Biochemist: What surface does this 67-residue minibinder cover? Its target is an oxidoreductase molybdopterin binding domain-containing protein from Thermoactinomycetaceae, possibly just one domain of it.

The target sequence is MGDDEMIIQIKGDTNFTINIDPGVWIFDERRFPIEPNSLGMALRPFLLNAEPKEDVHTALIHRRDGEKISLSYEEILDSYLCFAIDGKPLSEKQGGPALLYLRNQDHDQPIDSIQTIEMISS

The starting binder is PKEISWEEAMRIFDEKAKRFLDEVKKNYSEEEYKLYLKIYKEYRKRNERYRKKGISANNLPSPPENQ

Structural biologist: It covers a patch mixing acidic and hydrophobic side chains. Two binder helices gather around target F27, the second also pairing with target D3, D4 and D21, while a loop runs along the target strand at I18 to I20. These structures and all the binding effects, however plausible, are predictions rather than measurements.

Biochemist: Hypothetically, would A17I/P64L make the binder worse or better?

Structural biologist: Far worse, by prediction. Binder A17 rests against target F27, while P64 touches target F46 and N49 and makes a backbone hydrogen bond to target R30. The variant has no reliable placement; either larger side chain may crowd its site.

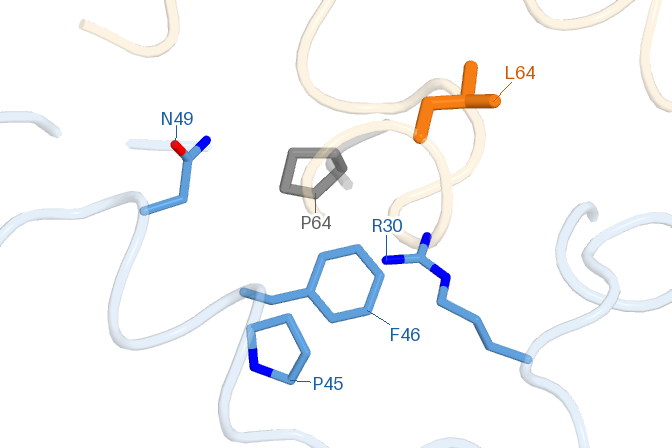
P64L overlaid on the earlier pose, with the old side chain gray, the new one orange and target R30, P45, F46 and N49 blue. In every panel, a dashed line is a polar contact in that particular model; the text goes by what most predictions agree on, which may be fewer bonds.

Biochemist: Is L60A/P64W an improvement over the working design?

Structural biologist: No, it's a large predicted step backward, with no dependable pose. Alanine may lose L60's packing against target N19, I20 and D21, and tryptophan may not fit the proline's place.

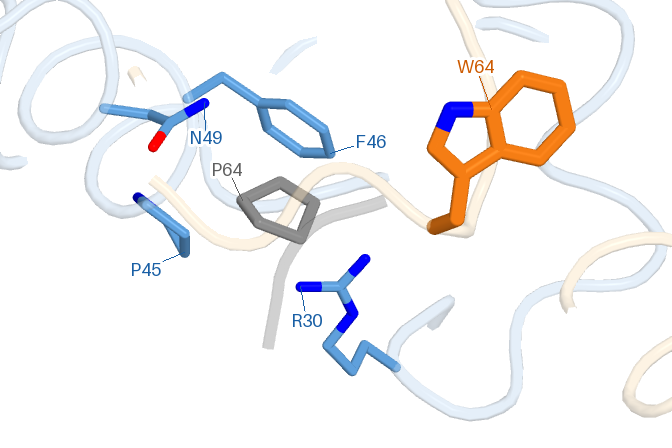
P64W overlaid on the earlier pose, beside target R30, P45, F46 and N49.

Biochemist: Suppose K16Y/R49M were introduced. What would happen to binding?

Structural biologist: It would probably weaken sharply. Binder K16 and R49 form salt bridges with target D28 and D3, respectively. The new contacts are uncertain, but losing two positive charges plausibly suits this acidic surface poorly.

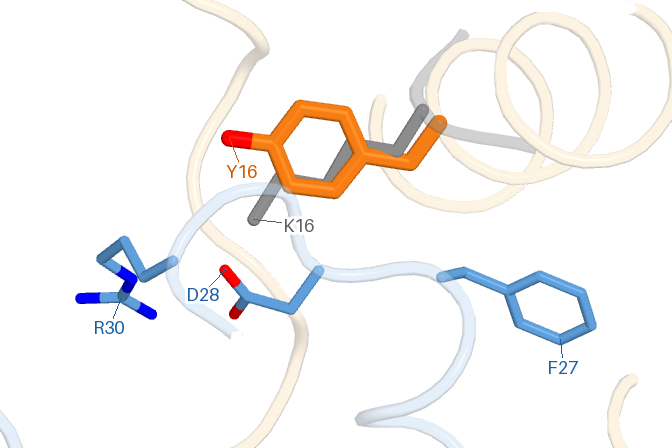
K16Y beside target F27, D28 and R30.

Biochemist: Would Y36L/L60F make binding worse or better?

Structural biologist: Worse, as modelled. Y36 packs against target I26, which leucine only grazes. F60 keeps the old leucine's contacts and adds target I7, but binder K16 loses its salt bridge. The added packing apparently fails to cover the losses.

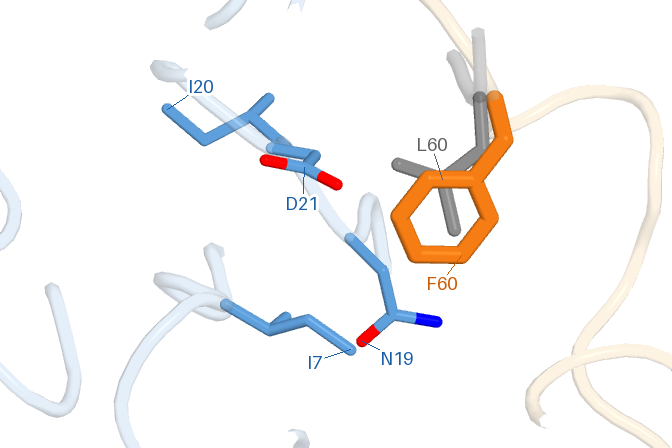
L60F beside target I7, N19, I20 and D21.

Biochemist: Does F13H/Y43R improve on the working design?

Structural biologist: No, predicted binding falls steeply. Both original rings touch target F27, and Y43 also contacts target V24 and hydrogen-bonds to the backbone of target G23. No trustworthy pose emerges, though the more polar replacements may suit this hydrophobic patch poorly.

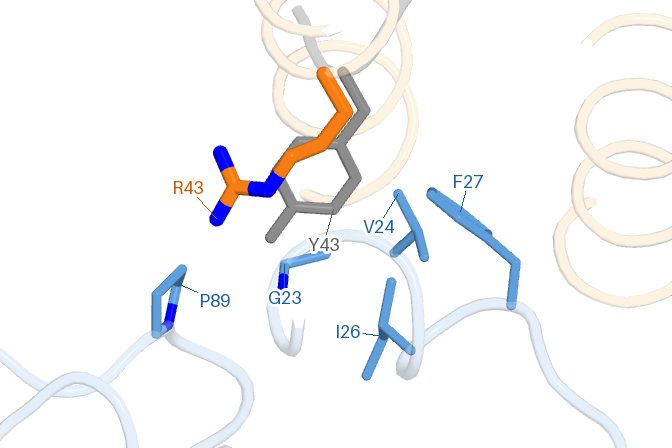
Y43R among target G23, V24, I26 and F27.

Biochemist: What would happen with L60S/S62H?

Structural biologist: Binding is expected to weaken greatly, and the pose is unresolved. S62 only brushes target D28, whereas L60 lies against the target strand. Shrinking that leucine may remove useful packing, but the added histidine could also be responsible.

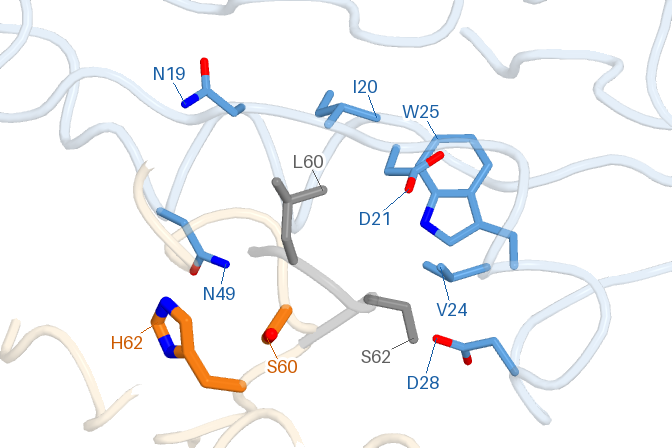
L60S/S62H with target N19, I20, D21 and D28.

Biochemist: Would N59D/P63S leave the binder worse or better?

Structural biologist: Much worse in the predictions, with no clear placement. N59 touches target I18 and hydrogen-bonds to target N49; P63 hardly reaches target R30 and F46. Aspartate brings negative charge to an acidic target, and serine may loosen the loop.

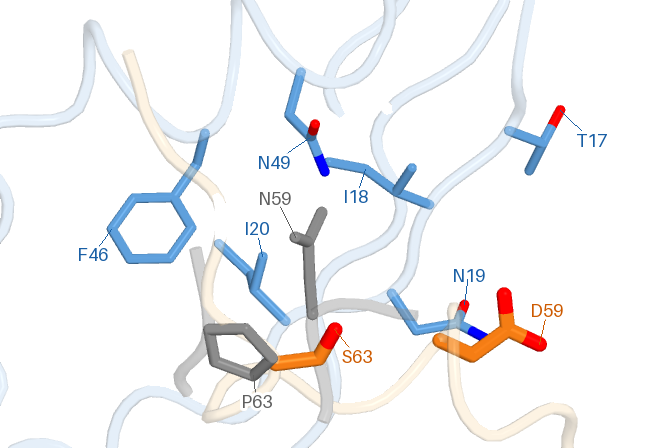
N59D/P63S overlaid on the earlier pose, near target I18, F46 and N49.

Biochemist: Is Y36H/I39M an improvement?

Structural biologist: No, it's predicted to be on par, so neither change is kept. H36 largely gives up the tyrosine's contact with target I26, while position 39 shifts from target F27 to I26, perhaps compensating.

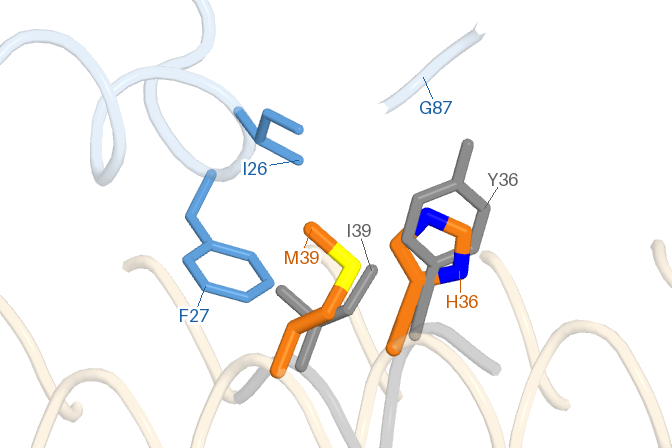
Y36H/I39M beside target I26, F27 and G87.

Biochemist: Suppose the binder carried K45E/S56P. What then?

Structural biologist: Predicted binding weakens. Position 45 has no stable target contact either way, and both serine and proline at 56 merely skim target N19, so the direct contacts don't explain it. The effect may be indirect: binder I39 and Y43 lose target F27, and Y43 loses its hydrogen bond.

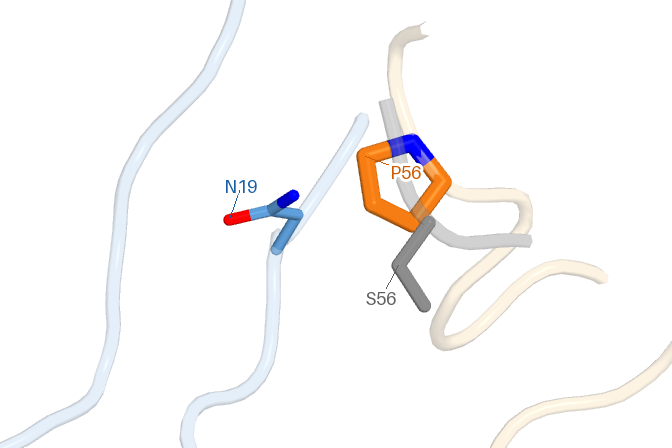
S56P beside target N19.

Biochemist: Would F13M/E65I make binding worse or better?

Structural biologist: Far worse, as computed, leaving no credible pose. F13 lies against target F27, while E65 scarcely meets target R30. Losing ring-to-ring packing is a plausible cause, though the changes aren't separated.

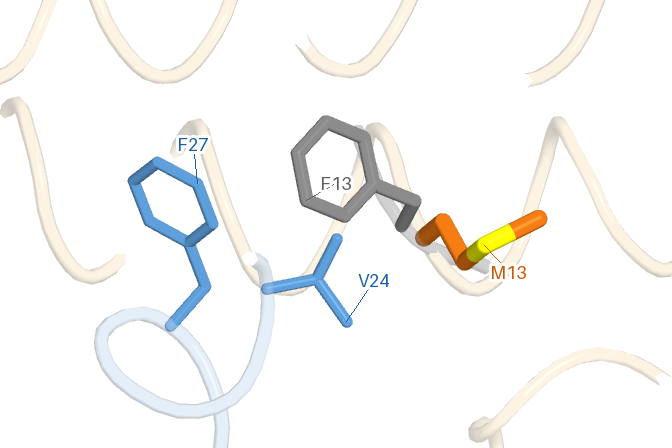
F13M beside target V24 and F27.

Biochemist: Is Y43T/S62G an improvement over the working design?

Structural biologist: Yes, a predicted improvement, and both changes carry forward. T43 keeps contact with target V24 but gives up the tyrosine's hydrogen bond and other packing. G62, like the serine, makes only glancing contact. Binder N59 gains target F46, and P63 gains target M41, so the smaller residues may let the loop settle differently.

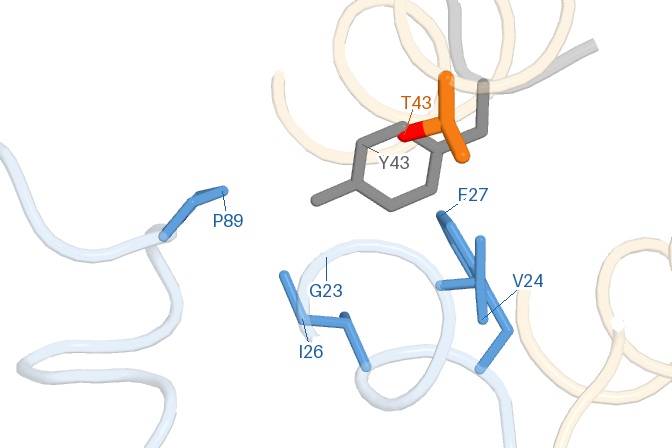
Y43T among target G23, V24, I26 and F27.

Biochemist: Suppose F20L/Y40Q were added to that design. What would happen?

Structural biologist: Binding would probably weaken drastically. F20 and Y40 both contact target F27, and F20 also meets target R31. The variant can't be placed reliably, but removing both rings may dismantle the enclosure around that target phenylalanine.

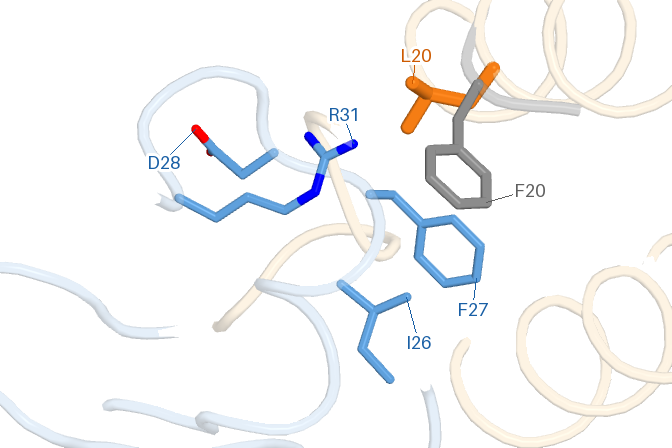
F20L overlaid on the earlier pose, beside target I26, F27, D28 and R31.

Biochemist: Hypothetically, would N59H/E65L be worse or better?

Structural biologist: Better, by prediction, and this becomes the working design. Position 59 leaves target I18, F46 and N49 to lie along target N19, I20 and D21, with a backbone-to-backbone hydrogen bond to N19. L65 gives up the salt bridge that E65 has by now formed with target R30. Elsewhere, binder N47 gains a hydrogen bond to target D21, and K16 pairs with target E29. Engaging the strand's backbone may help outweigh the lost bridge.

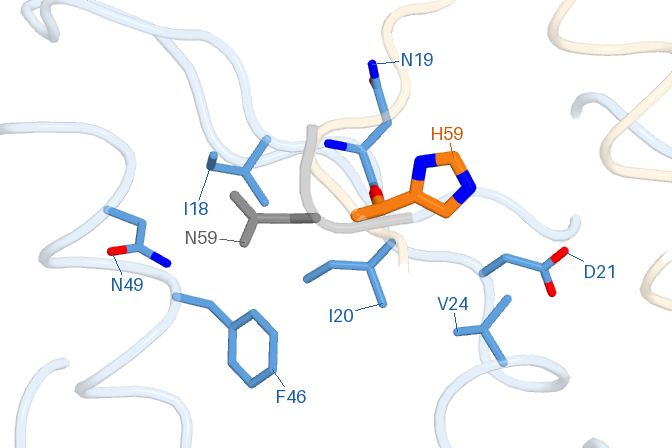
N59H with target I18, N19, I20, D21, F46 and N49.

Biochemist: Does P1M/L65E improve on that?

Structural biologist: No, modelled binding is on par, and the working design stays. M1 keeps the proline's contact with target F16 and adds target I18, N49 and E51, including a backbone hydrogen bond to E51. Position 65 trades a faint touch on target N49 for one on target R30. More contacts need not mean better predicted binding.

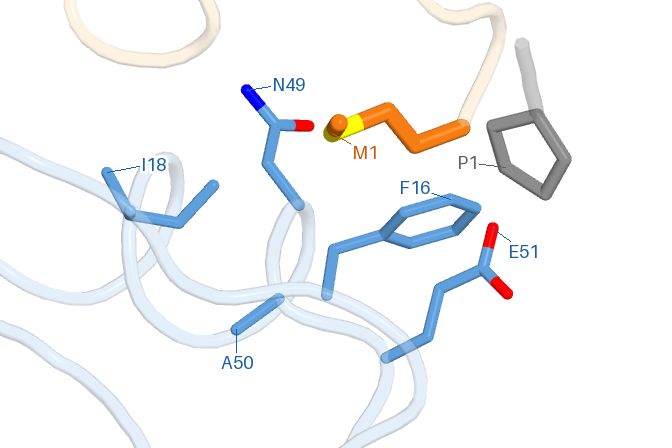
P1M beside target F16, I18, N49 and E51.

Biochemist: What would T43Y/L65E do to binding?

Structural biologist: It's expected to weaken it severely. Tyrosine regains target F27 and the hydrogen bond to target G23, while E65 only grazes target R30. However, binder N47 and S56 lose hydrogen bonds to target D21 and N19, and I55 loses target I7. Since L65E is tolerated alongside P1M, I suspect the bulky tyrosine displaces those contacts.

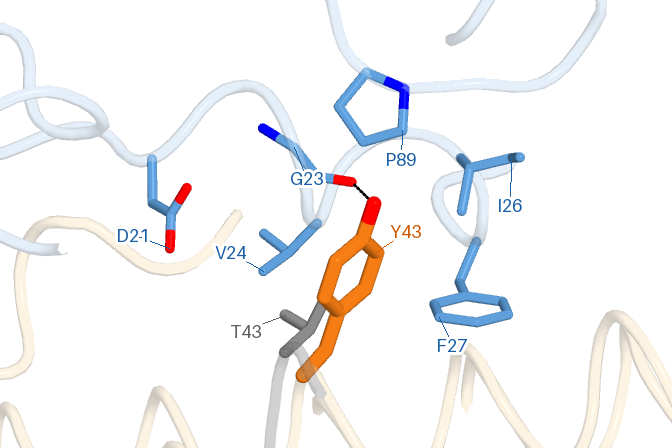
T43Y among target D21, G23, V24 and F27.

Biochemist: Would N47V/P61L make the binder worse or better?

Structural biologist: Neither, in the predictions, so it isn't adopted. Valine loses N47's hydrogen bond to target D21, but binder Y50 gains one there, possibly compensating. Proline and leucine at 61 both rest against target V24.

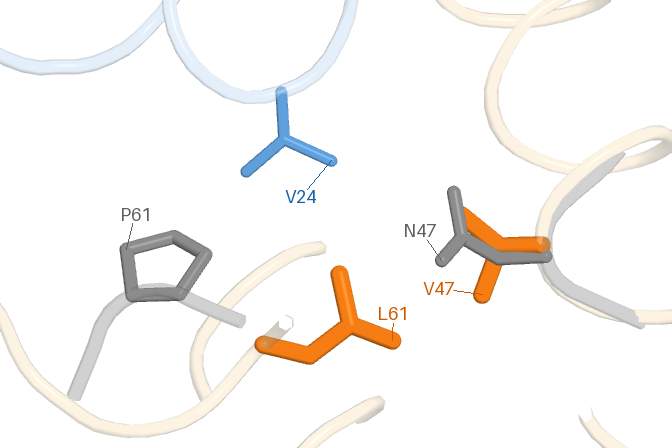
N47V/P61L near target V24, with the old binder overlaid on the new pose.

Biochemist: Is E3Y/A17M an improvement?

Structural biologist: No, it's a major predicted setback, without a convincing pose. Binder E3 hardly meets target F16, whereas A17 sits against target F27. As with isoleucine, there may be too little room at 17, though neither trial isolates that position.

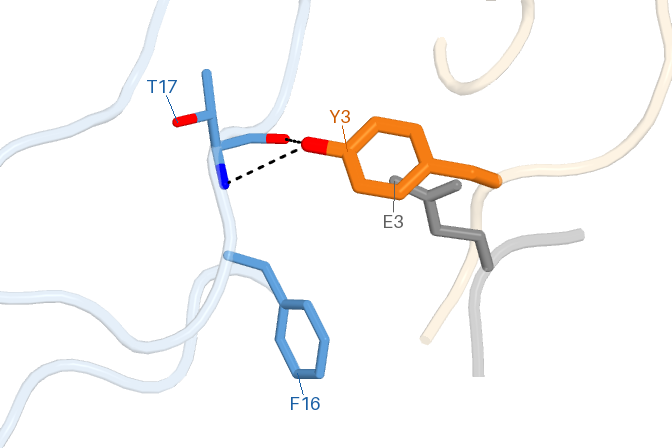
E3Y beside target F16 and T17.

Biochemist: Suppose T43L/H59N were introduced. What would happen?

Structural biologist: Computed binding weakens greatly. Leucine adds target F27 to the threonine's contacts, while N59 returns to target I18, F46 and N49, giving up the backbone bond to target N19. Binder N47 loses its bond to target D21, and K53 its bridge to target D4. Bulk at 43, the loss of histidine, or both could be responsible.

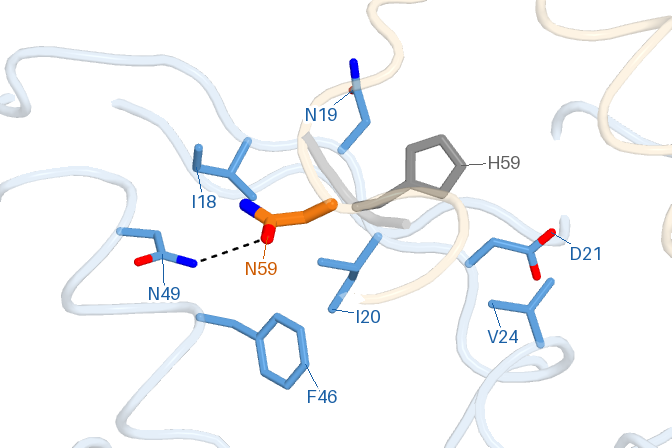
H59N with target I18, N19, I20, D21, F46 and N49.

Biochemist: Which design comes out best overall?

Structural biologist: The one carrying Y43T/N59H/S62G/E65L, predicted to bind far better than the start, with a confidently modelled interface.

Its sequence is PKEISWEEAMRIFDEKAKRFLDEVKKNYSEEEYKLYLKIYKETRKRNERYRKKGISANHLPGPPLNQ

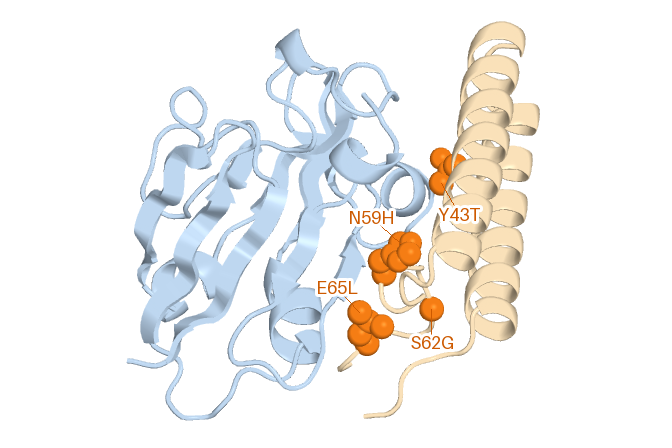
The whole final complex, with the target pale blue, the binder pale orange and side chains that differ from the start as orange spheres.

Biochemist: So what does this target want from a binder?

Structural biologist: The predictions favor a hydrophobic enclosure for target F27, with aromatic rings at binder 13, 20 and 40, a small residue at 17 and a nonpolar one at 39. They favor positive charges at binder 16, 46, 49 and 53, facing target E29, D21, D3 and D4, and a hydrogen-bond donor for target D21 at binder 47 or 50. They also prefer compact threonine at 43 together with glycine at 62, and histidine at 59 along the target strand together with leucine at 65.

Because the changes come in pairs, each single-position preference is an inference. With that caution, the predictions argue against stripping the rings around target F27, neutralizing the salt-bridging charges, shrinking binder L60, or putting bulky side chains at binder 17, 43 or 64.